The starting design was a 116-residue nanobody, modelled with its three CDRs and part of its framework against a bacterial helix-turn-helix transcriptional regulator. All structures and binding effects described here were computed, and none was measured.

Target: MNRRSGCKDARFSVLTPRERDVMAYVAMGKPNKIIAAELGVSQRTIEAHRARIFQKMRVRNAVELARRLLAP

Starting design: EVQLVESGGGQVETGGSLRLSCQASGSTSSISFMAWFRQRPGKEREFVATIIIRSGSTTYGSSVKGRFTISRDNAKSTVYLQMNSLKPEDTAVYYCYALTETSKSWGQGTQVTVSS

In silico complex, binder last:
Amino acid sequence: MNRRSGCKDARFSVLTPRERDVMAYVAMGKPNKIIAAELGVSQRTIEAHRARIFQKMRVRNAVELARRLLAP
Amino acid sequence: EVQLVESGGGQVETGGSLRLSCQASGSTSSISFMAWFRQRPGKEREFVATIIIRSGSTTYGSSVKGRFTISRDNAKSTVYLQMNSLKPEDTAVYYCYALTETSKSWGQGTQVTVSS
Repeated sequence: MNRRSGCKDARFSVLTPRERDVMAYVAMGKPNKIIAAELGVSQRTIEAHRARIFQKMRVRNAVELARRLLAP
Repeated sequence: EVQLVESGGGQVETGGSLRLSCQASGSTSSISFMAWFRQRPGKEREFVATIIIRSGSTTYGSSVKGRFTISRDNAKSTVYLQMNSLKPEDTAVYYCYALTETSKSWGQGTQVTVSS
């Protein structure tokens, strides 16, 4: 019998689809320059997405974001 | 809700290869990204690889880049992790992960053991 492994988080739906994509990179500790290059946008654009992700997810930084994503 | 089932773990010698599979079922159309994490003995879970569903973009943890490849079957909600040039330090339980618009889900994990 497997333990239930899913967890709802209403904050995920507040993010736009692009913000959720960017969140994957941010939570993994990728620097903005790398994210910008991989997504084909400016670093300024990534900085704006990052700020909105932190606000919407109610976290202060990438470490807190990663912990929220990894928590059961 | 998304359910994840991993398979493909096992024991292999240093330098060997394994391919892990993760089959997703349920509300799979809402998945934003899928990823592999691992937990090495005595360590916290760490990122291994991710694939962003909308774009197909992939990214890797620094310790596995160039040796591991994440991919996805077009016809199925299945994600793979091809692990080449395995080292003893790759020994861990490997977990599949999916993040959707409303939830996150983990698989149960599959053990990978790399012997000297």

Residues are numbered sequentially along each chain, not by an antibody scheme. CDR1 lay against target R20 and A24, and CDR2 against D21, Y25, M28 and K30. CDR3 followed the target's N-terminal stretch and reached F12, R20, M23 and L69, while the framework covered M28 and L70.

The first trial, R54K in CDR2, appeared to leave predicted affinity where it was. The arginine had formed a salt bridge with target D21 but lay near the like-charged R18, whereas lysine kept no steady contact. The lost attraction and repulsion may have cancelled. The starting design remained the working design.

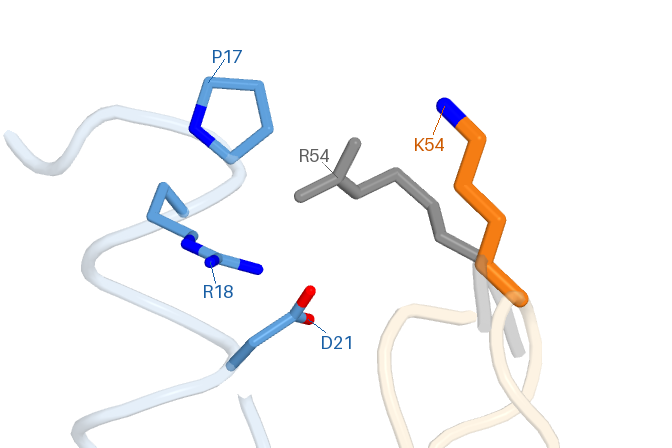
R54K beside target P17, R18 and D21, with the old side chain gray, the new one orange and target residues blue. Only one of the repeated predictions is pictured each time, with dashes for its possible hydrogen bonds; the description keeps to bonds found in a majority of the models.

T50S, also in CDR2, scored worse for predicted binding and was dropped. Serine still packed against target M28, but binder S32 lost its hydrogen bond to target R20, and binder L99 left M23. Threonine's methyl group may have helped seat the interface.

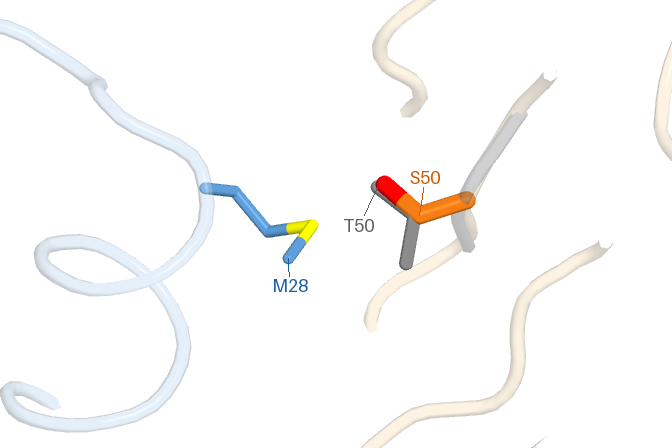
T50S near target M28, with the old binder laid onto the new pose.

In CDR3, E101L was modelled to impair binding and was not kept. Leucine preserved the backbone hydrogen bond to target S13 and the packing on R20, but could not form glutamate's salt bridge with that arginine. The negative charge probably mattered.

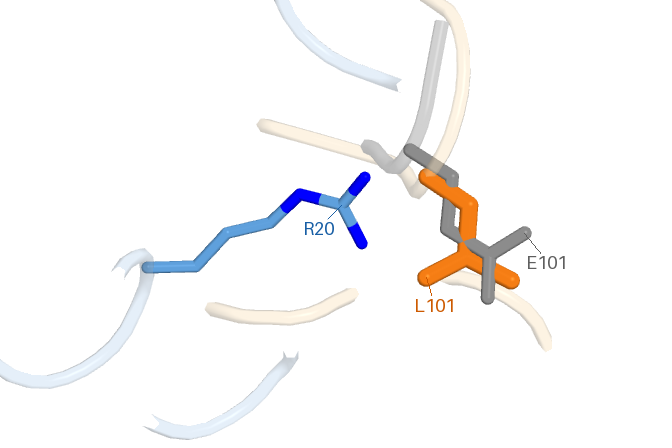
E101L beside target R20.

Predicted affinity improved after T58N in CDR2. Threonine had only grazed target E38, while asparagine's backbone formed a hydrogen bond to Y25, perhaps through a small adjustment of the loop. Although CDR3 lost backbone bonds to target C7 and D9, this variant became the working design.

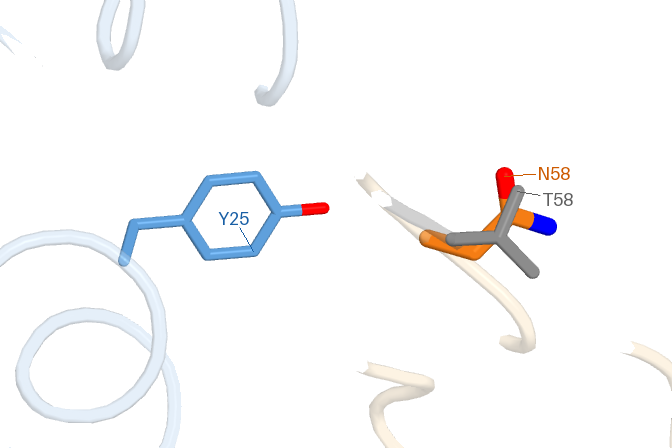
T58N beside target Y25.

With I52V in CDR2 and Y97D in CDR3, the binder was expected to bind far less avidly than the working design. Valine traded packing on target D21 for M28. Aspartate lost tyrosine's packing on target L69 and its hydrogen bond to that residue's backbone, and the pose shifted. The two effects could not be separated, and both replacements were dropped.

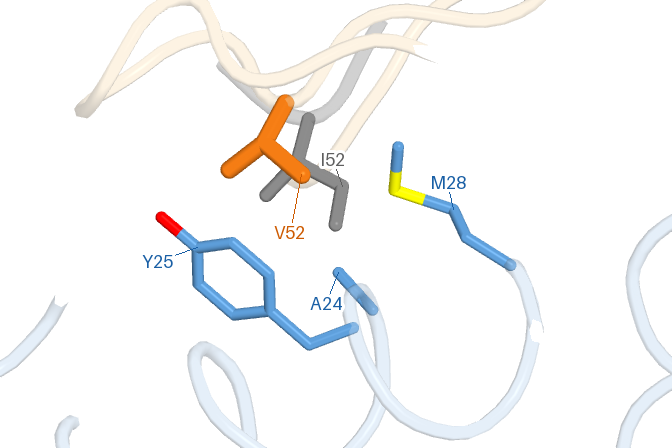
I52V near target A24, Y25 and M28, with the old binder laid onto the new pose.

The predicted effect of Y97E alone was a large reduction in binding. Glutamate scarcely reached target L69, the pose shifted, and binder S32 left target R20. A carboxylate seemed a poor substitute for a ring against leucine, and tyrosine was retained.

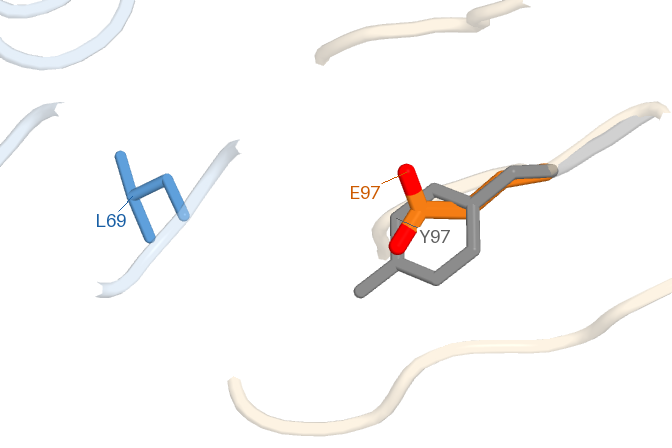
Y97E near target L69, with the old binder laid onto the new pose.

Together, L99N and T102S in CDR3 appeared to leave predicted affinity far lower, and neither was kept. Leucine had packed against target F12, R20 and M23, whereas asparagine only brushed M23 and L69. Serine gave up threonine's marginal contacts, and the pose moved. Lost hydrophobic packing was a plausible cause, though neither replacement was tested alone.

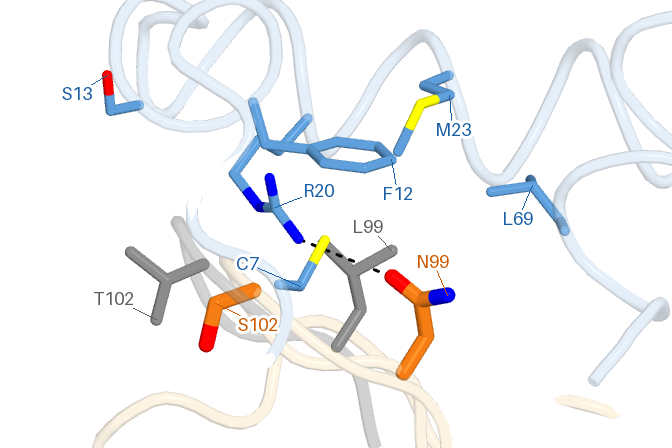
L99N and T102S among target C7, F12, S13, R20, M23 and L69.

Y97S scored far worse for predicted binding and was discarded. Serine made no steady target contact, and the pose shifted. Its hydroxyl presumably sat too close to the main chain to reach target L69 as tyrosine's had.

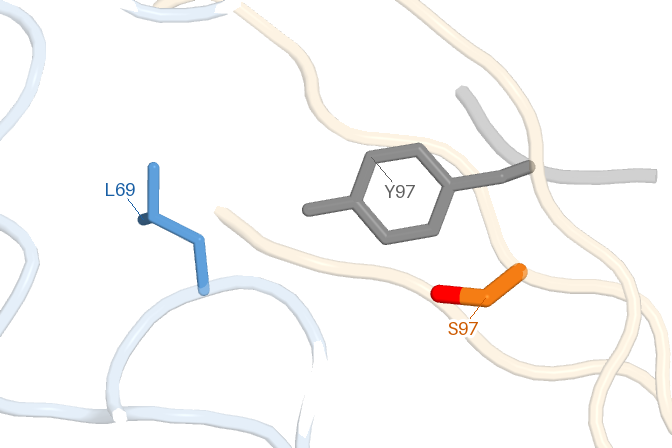
Y97S near target L69.

F33L in CDR1 was modelled to impair binding severely and was dropped. Leucine still packed on target A24, but the neighbouring binder S32 lost its hydrogen bond to R20. The flat ring may have fitted better over the small alanine, although the contacts hardly explained so large a loss.

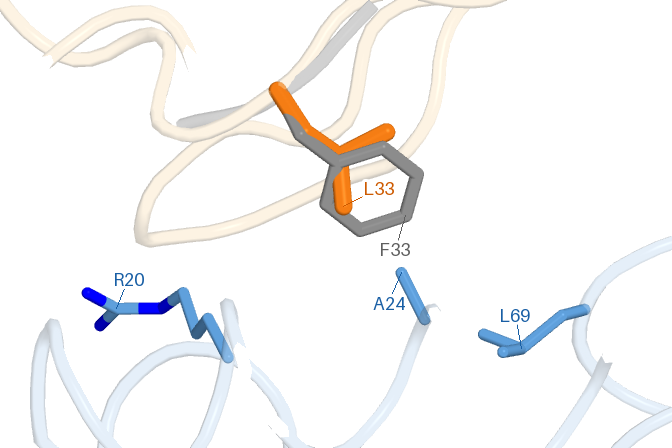
F33L among target R20, A24 and L69.

Predicted affinity fell sharply after Y97I, which was also set aside. Isoleucine held no steady contact with the target, and binder S32 and L99 lost contacts with target R20 and M23, respectively. Hydrophobicity alone seemed insufficient without tyrosine's reach and hydrogen bond.

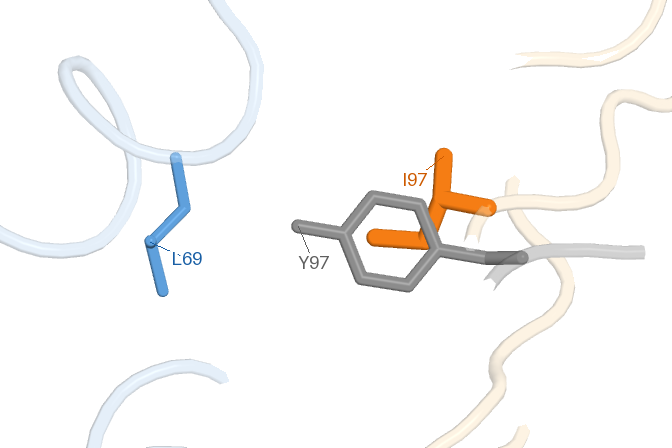
Y97I near target L69.

The binder with F33R was expected to bind far less avidly, so phenylalanine stayed. No reliable pose emerged, which left the new contacts unknown. A positive charge was plausibly unwelcome over target A24 and close to R20.

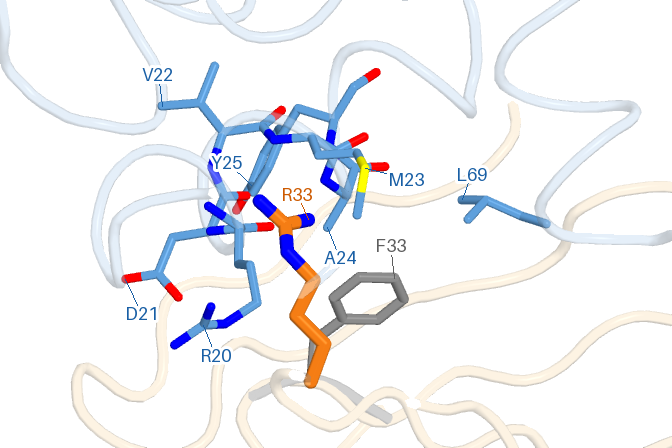
F33R laid onto the earlier design's pose, near target R20 through Y25 and L69.

The predicted effect of S103L in CDR3 was a reduction in binding, and it was not kept. Serine had only grazed target F12, whereas leucine packed on G6, C7 and K8, and the loop regained its backbone bonds to C7 and D9. These added contacts did not explain the loss.

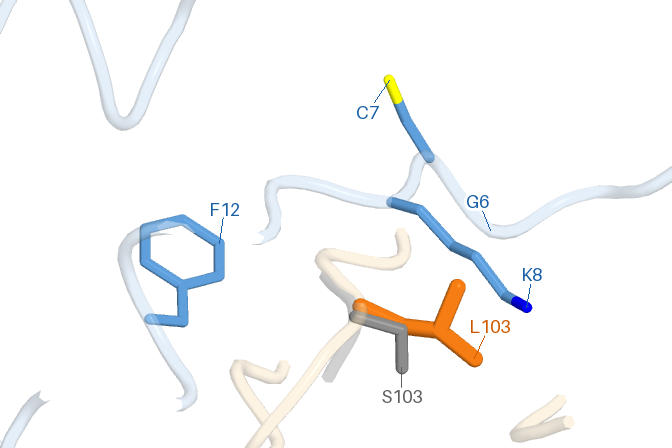
S103L beside target G6, C7, K8 and F12.

L99F appeared to leave predicted affinity far lower and was dropped. Phenylalanine kept target F12 and M23 but exchanged R20 for L69, and binder S32 lost its bond to R20. The site seemed to need leucine's size and shape as well as its hydrophobicity.

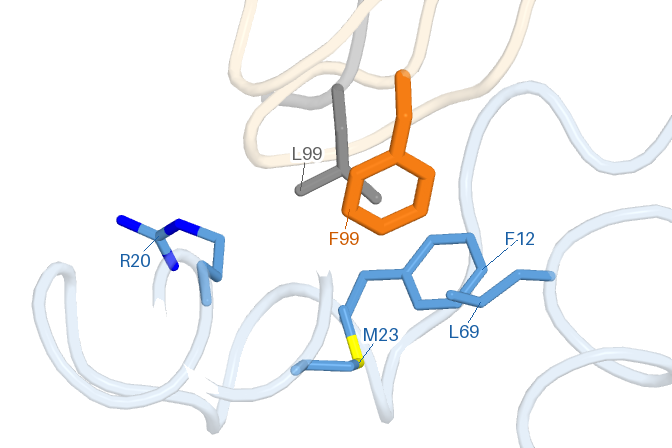
L99F among target F12, R20, M23 and L69.

F33Y in CDR1, combined with S57I in CDR2, scored far worse for predicted binding. Tyrosine packed on target M28 as well as A24, and isoleucine packed on E38 where serine had brushed Y25 and L39. Binder S32 lost both its packing and its bond to target R20. Either larger side chain could have disturbed the fit, and neither was retained.

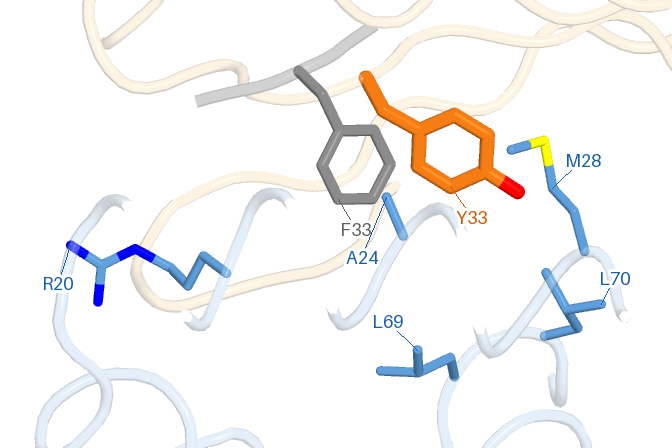
F33Y among target R20, A24, M28, L69 and L70.

I52L in CDR2 was modelled to enhance binding. Leucine packed on target D21 and Y25 as isoleucine had, and binder S57 gained a backbone hydrogen bond to Y25. Moving the branch point outward may have let the loop settle against the helix. The replacement joined T58N in the working design.

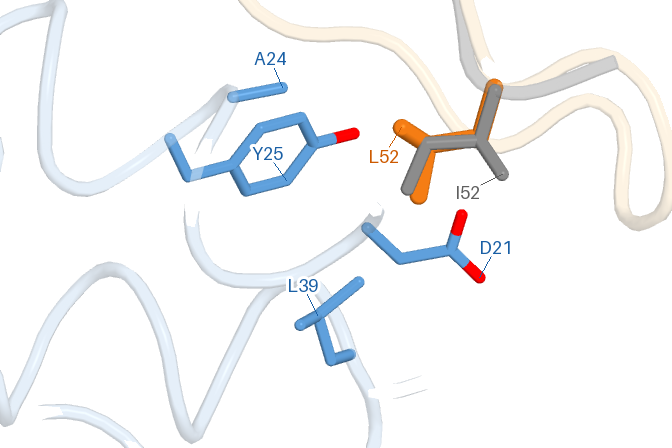
I52L among target D21, A24, Y25 and L39.

Predicted affinity improved after T50V and S57A in CDR2, and both were carried forward. Valine, like threonine, touched target A24 and M28 only lightly, and alanine gave up serine's hydrogen bonds to Y25. Binder T59 lost its bond to target K30, but binder F37, Y97 and L99 gained packing on target M28, L70 and L69, respectively. Better hydrophobic packing may have outweighed the lost bonds, though neither replacement could be credited alone.

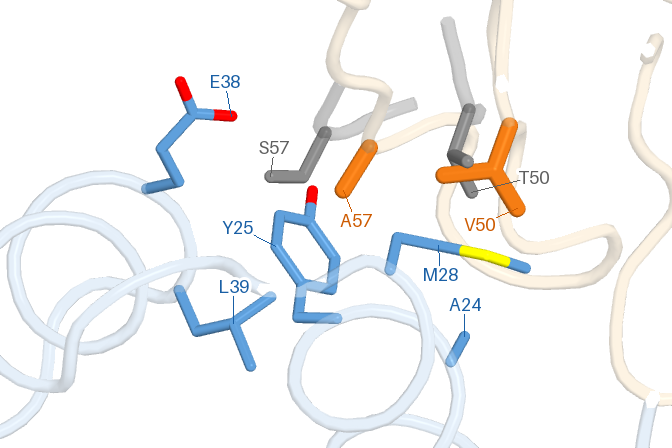
T50V and S57A near target A24, Y25, M28, E38 and L39.

With the reversion L52I and with K104A in CDR3, the binder was expected to bind less avidly. Isoleucine kept the packing on target D21 and Y25. Lysine had packed on target C7, F12 and L69 and bonded to the backbones of C7, R68 and A71, whereas alanine made only a backbone bond to D9. Both replacements could have contributed, since leucine had already been favoured at position 52, and both were dropped.

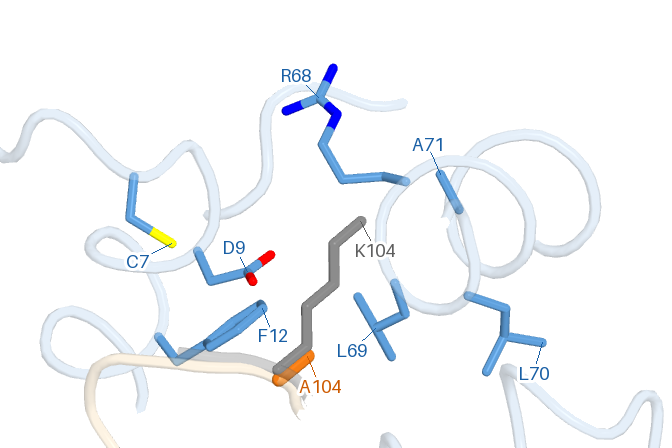
K104A among target C7, D9, F12 and R68 through A71.

The predicted effect of S32T in CDR1 was a reduction in binding, so serine stayed. Threonine kept the hydrogen bond and packing on target R20, but binder L99 lost contact with target M23 and L69. The extra methyl group may have displaced the nearby packing.

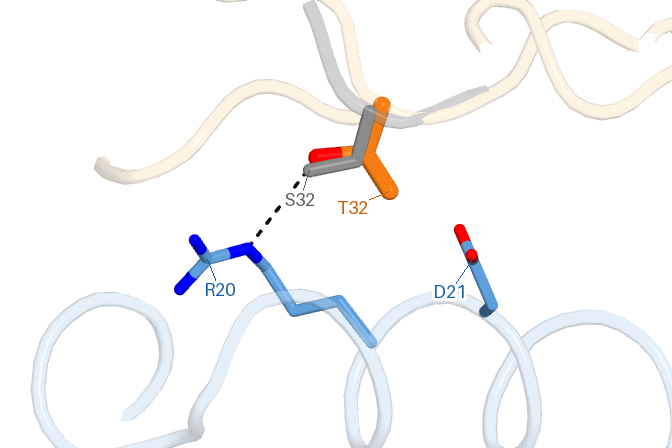
S32T beside target R20 and D21.

The best design overall carried T50V, I52L, S57A and T58N, all in CDR2. It had a confidently modelled interface and was predicted to bind far better than the starting design.

Final design: EVQLVESGGGQVETGGSLRLSCQASGSTSSISFMAWFRQRPGKEREFVAVILIRSGANTYGSSVKGRFTISRDNAKSTVYLQMNSLKPEDTAVYYCYALTETSKSWGQGTQVTVSS

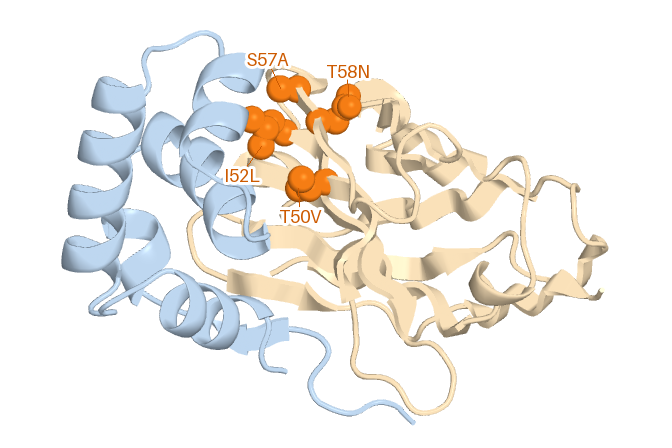
The final complex, with the target pale blue, the binder pale orange and the side chains that differ from the start as orange spheres.

The predictions favoured a closely fitted hydrophobic core: binder F33 over target A24, leucine at 99 among target F12, M23 and L69, and tyrosine at 97, both packing on target L69 and bonding to its backbone. Framework F37, F47 and W106 extended this surface across target M28 and L70. Target R20 was best served by a small hydrogen-bonding serine at binder position 32 and an acidic side chain at 101. Along target Y25, the preferred CDR2 had leucine at 52 and asparagine at 58, with valine at 50 and alanine at 57 supported only as a pair. Lysine at 104 appeared worth keeping, although it was never replaced alone, while the salt bridge from position 54 seemed dispensable.

The predictions argued against shorter or acidic side chains at binder position 97, leucine or arginine at 33, serine at 50, and added bulk at 32, 99 or 103. Many weaker variants lost the bond between binder S32 and target R20, even when the replacement lay elsewhere, so preserving the overall fit appeared to matter more than adding local contacts.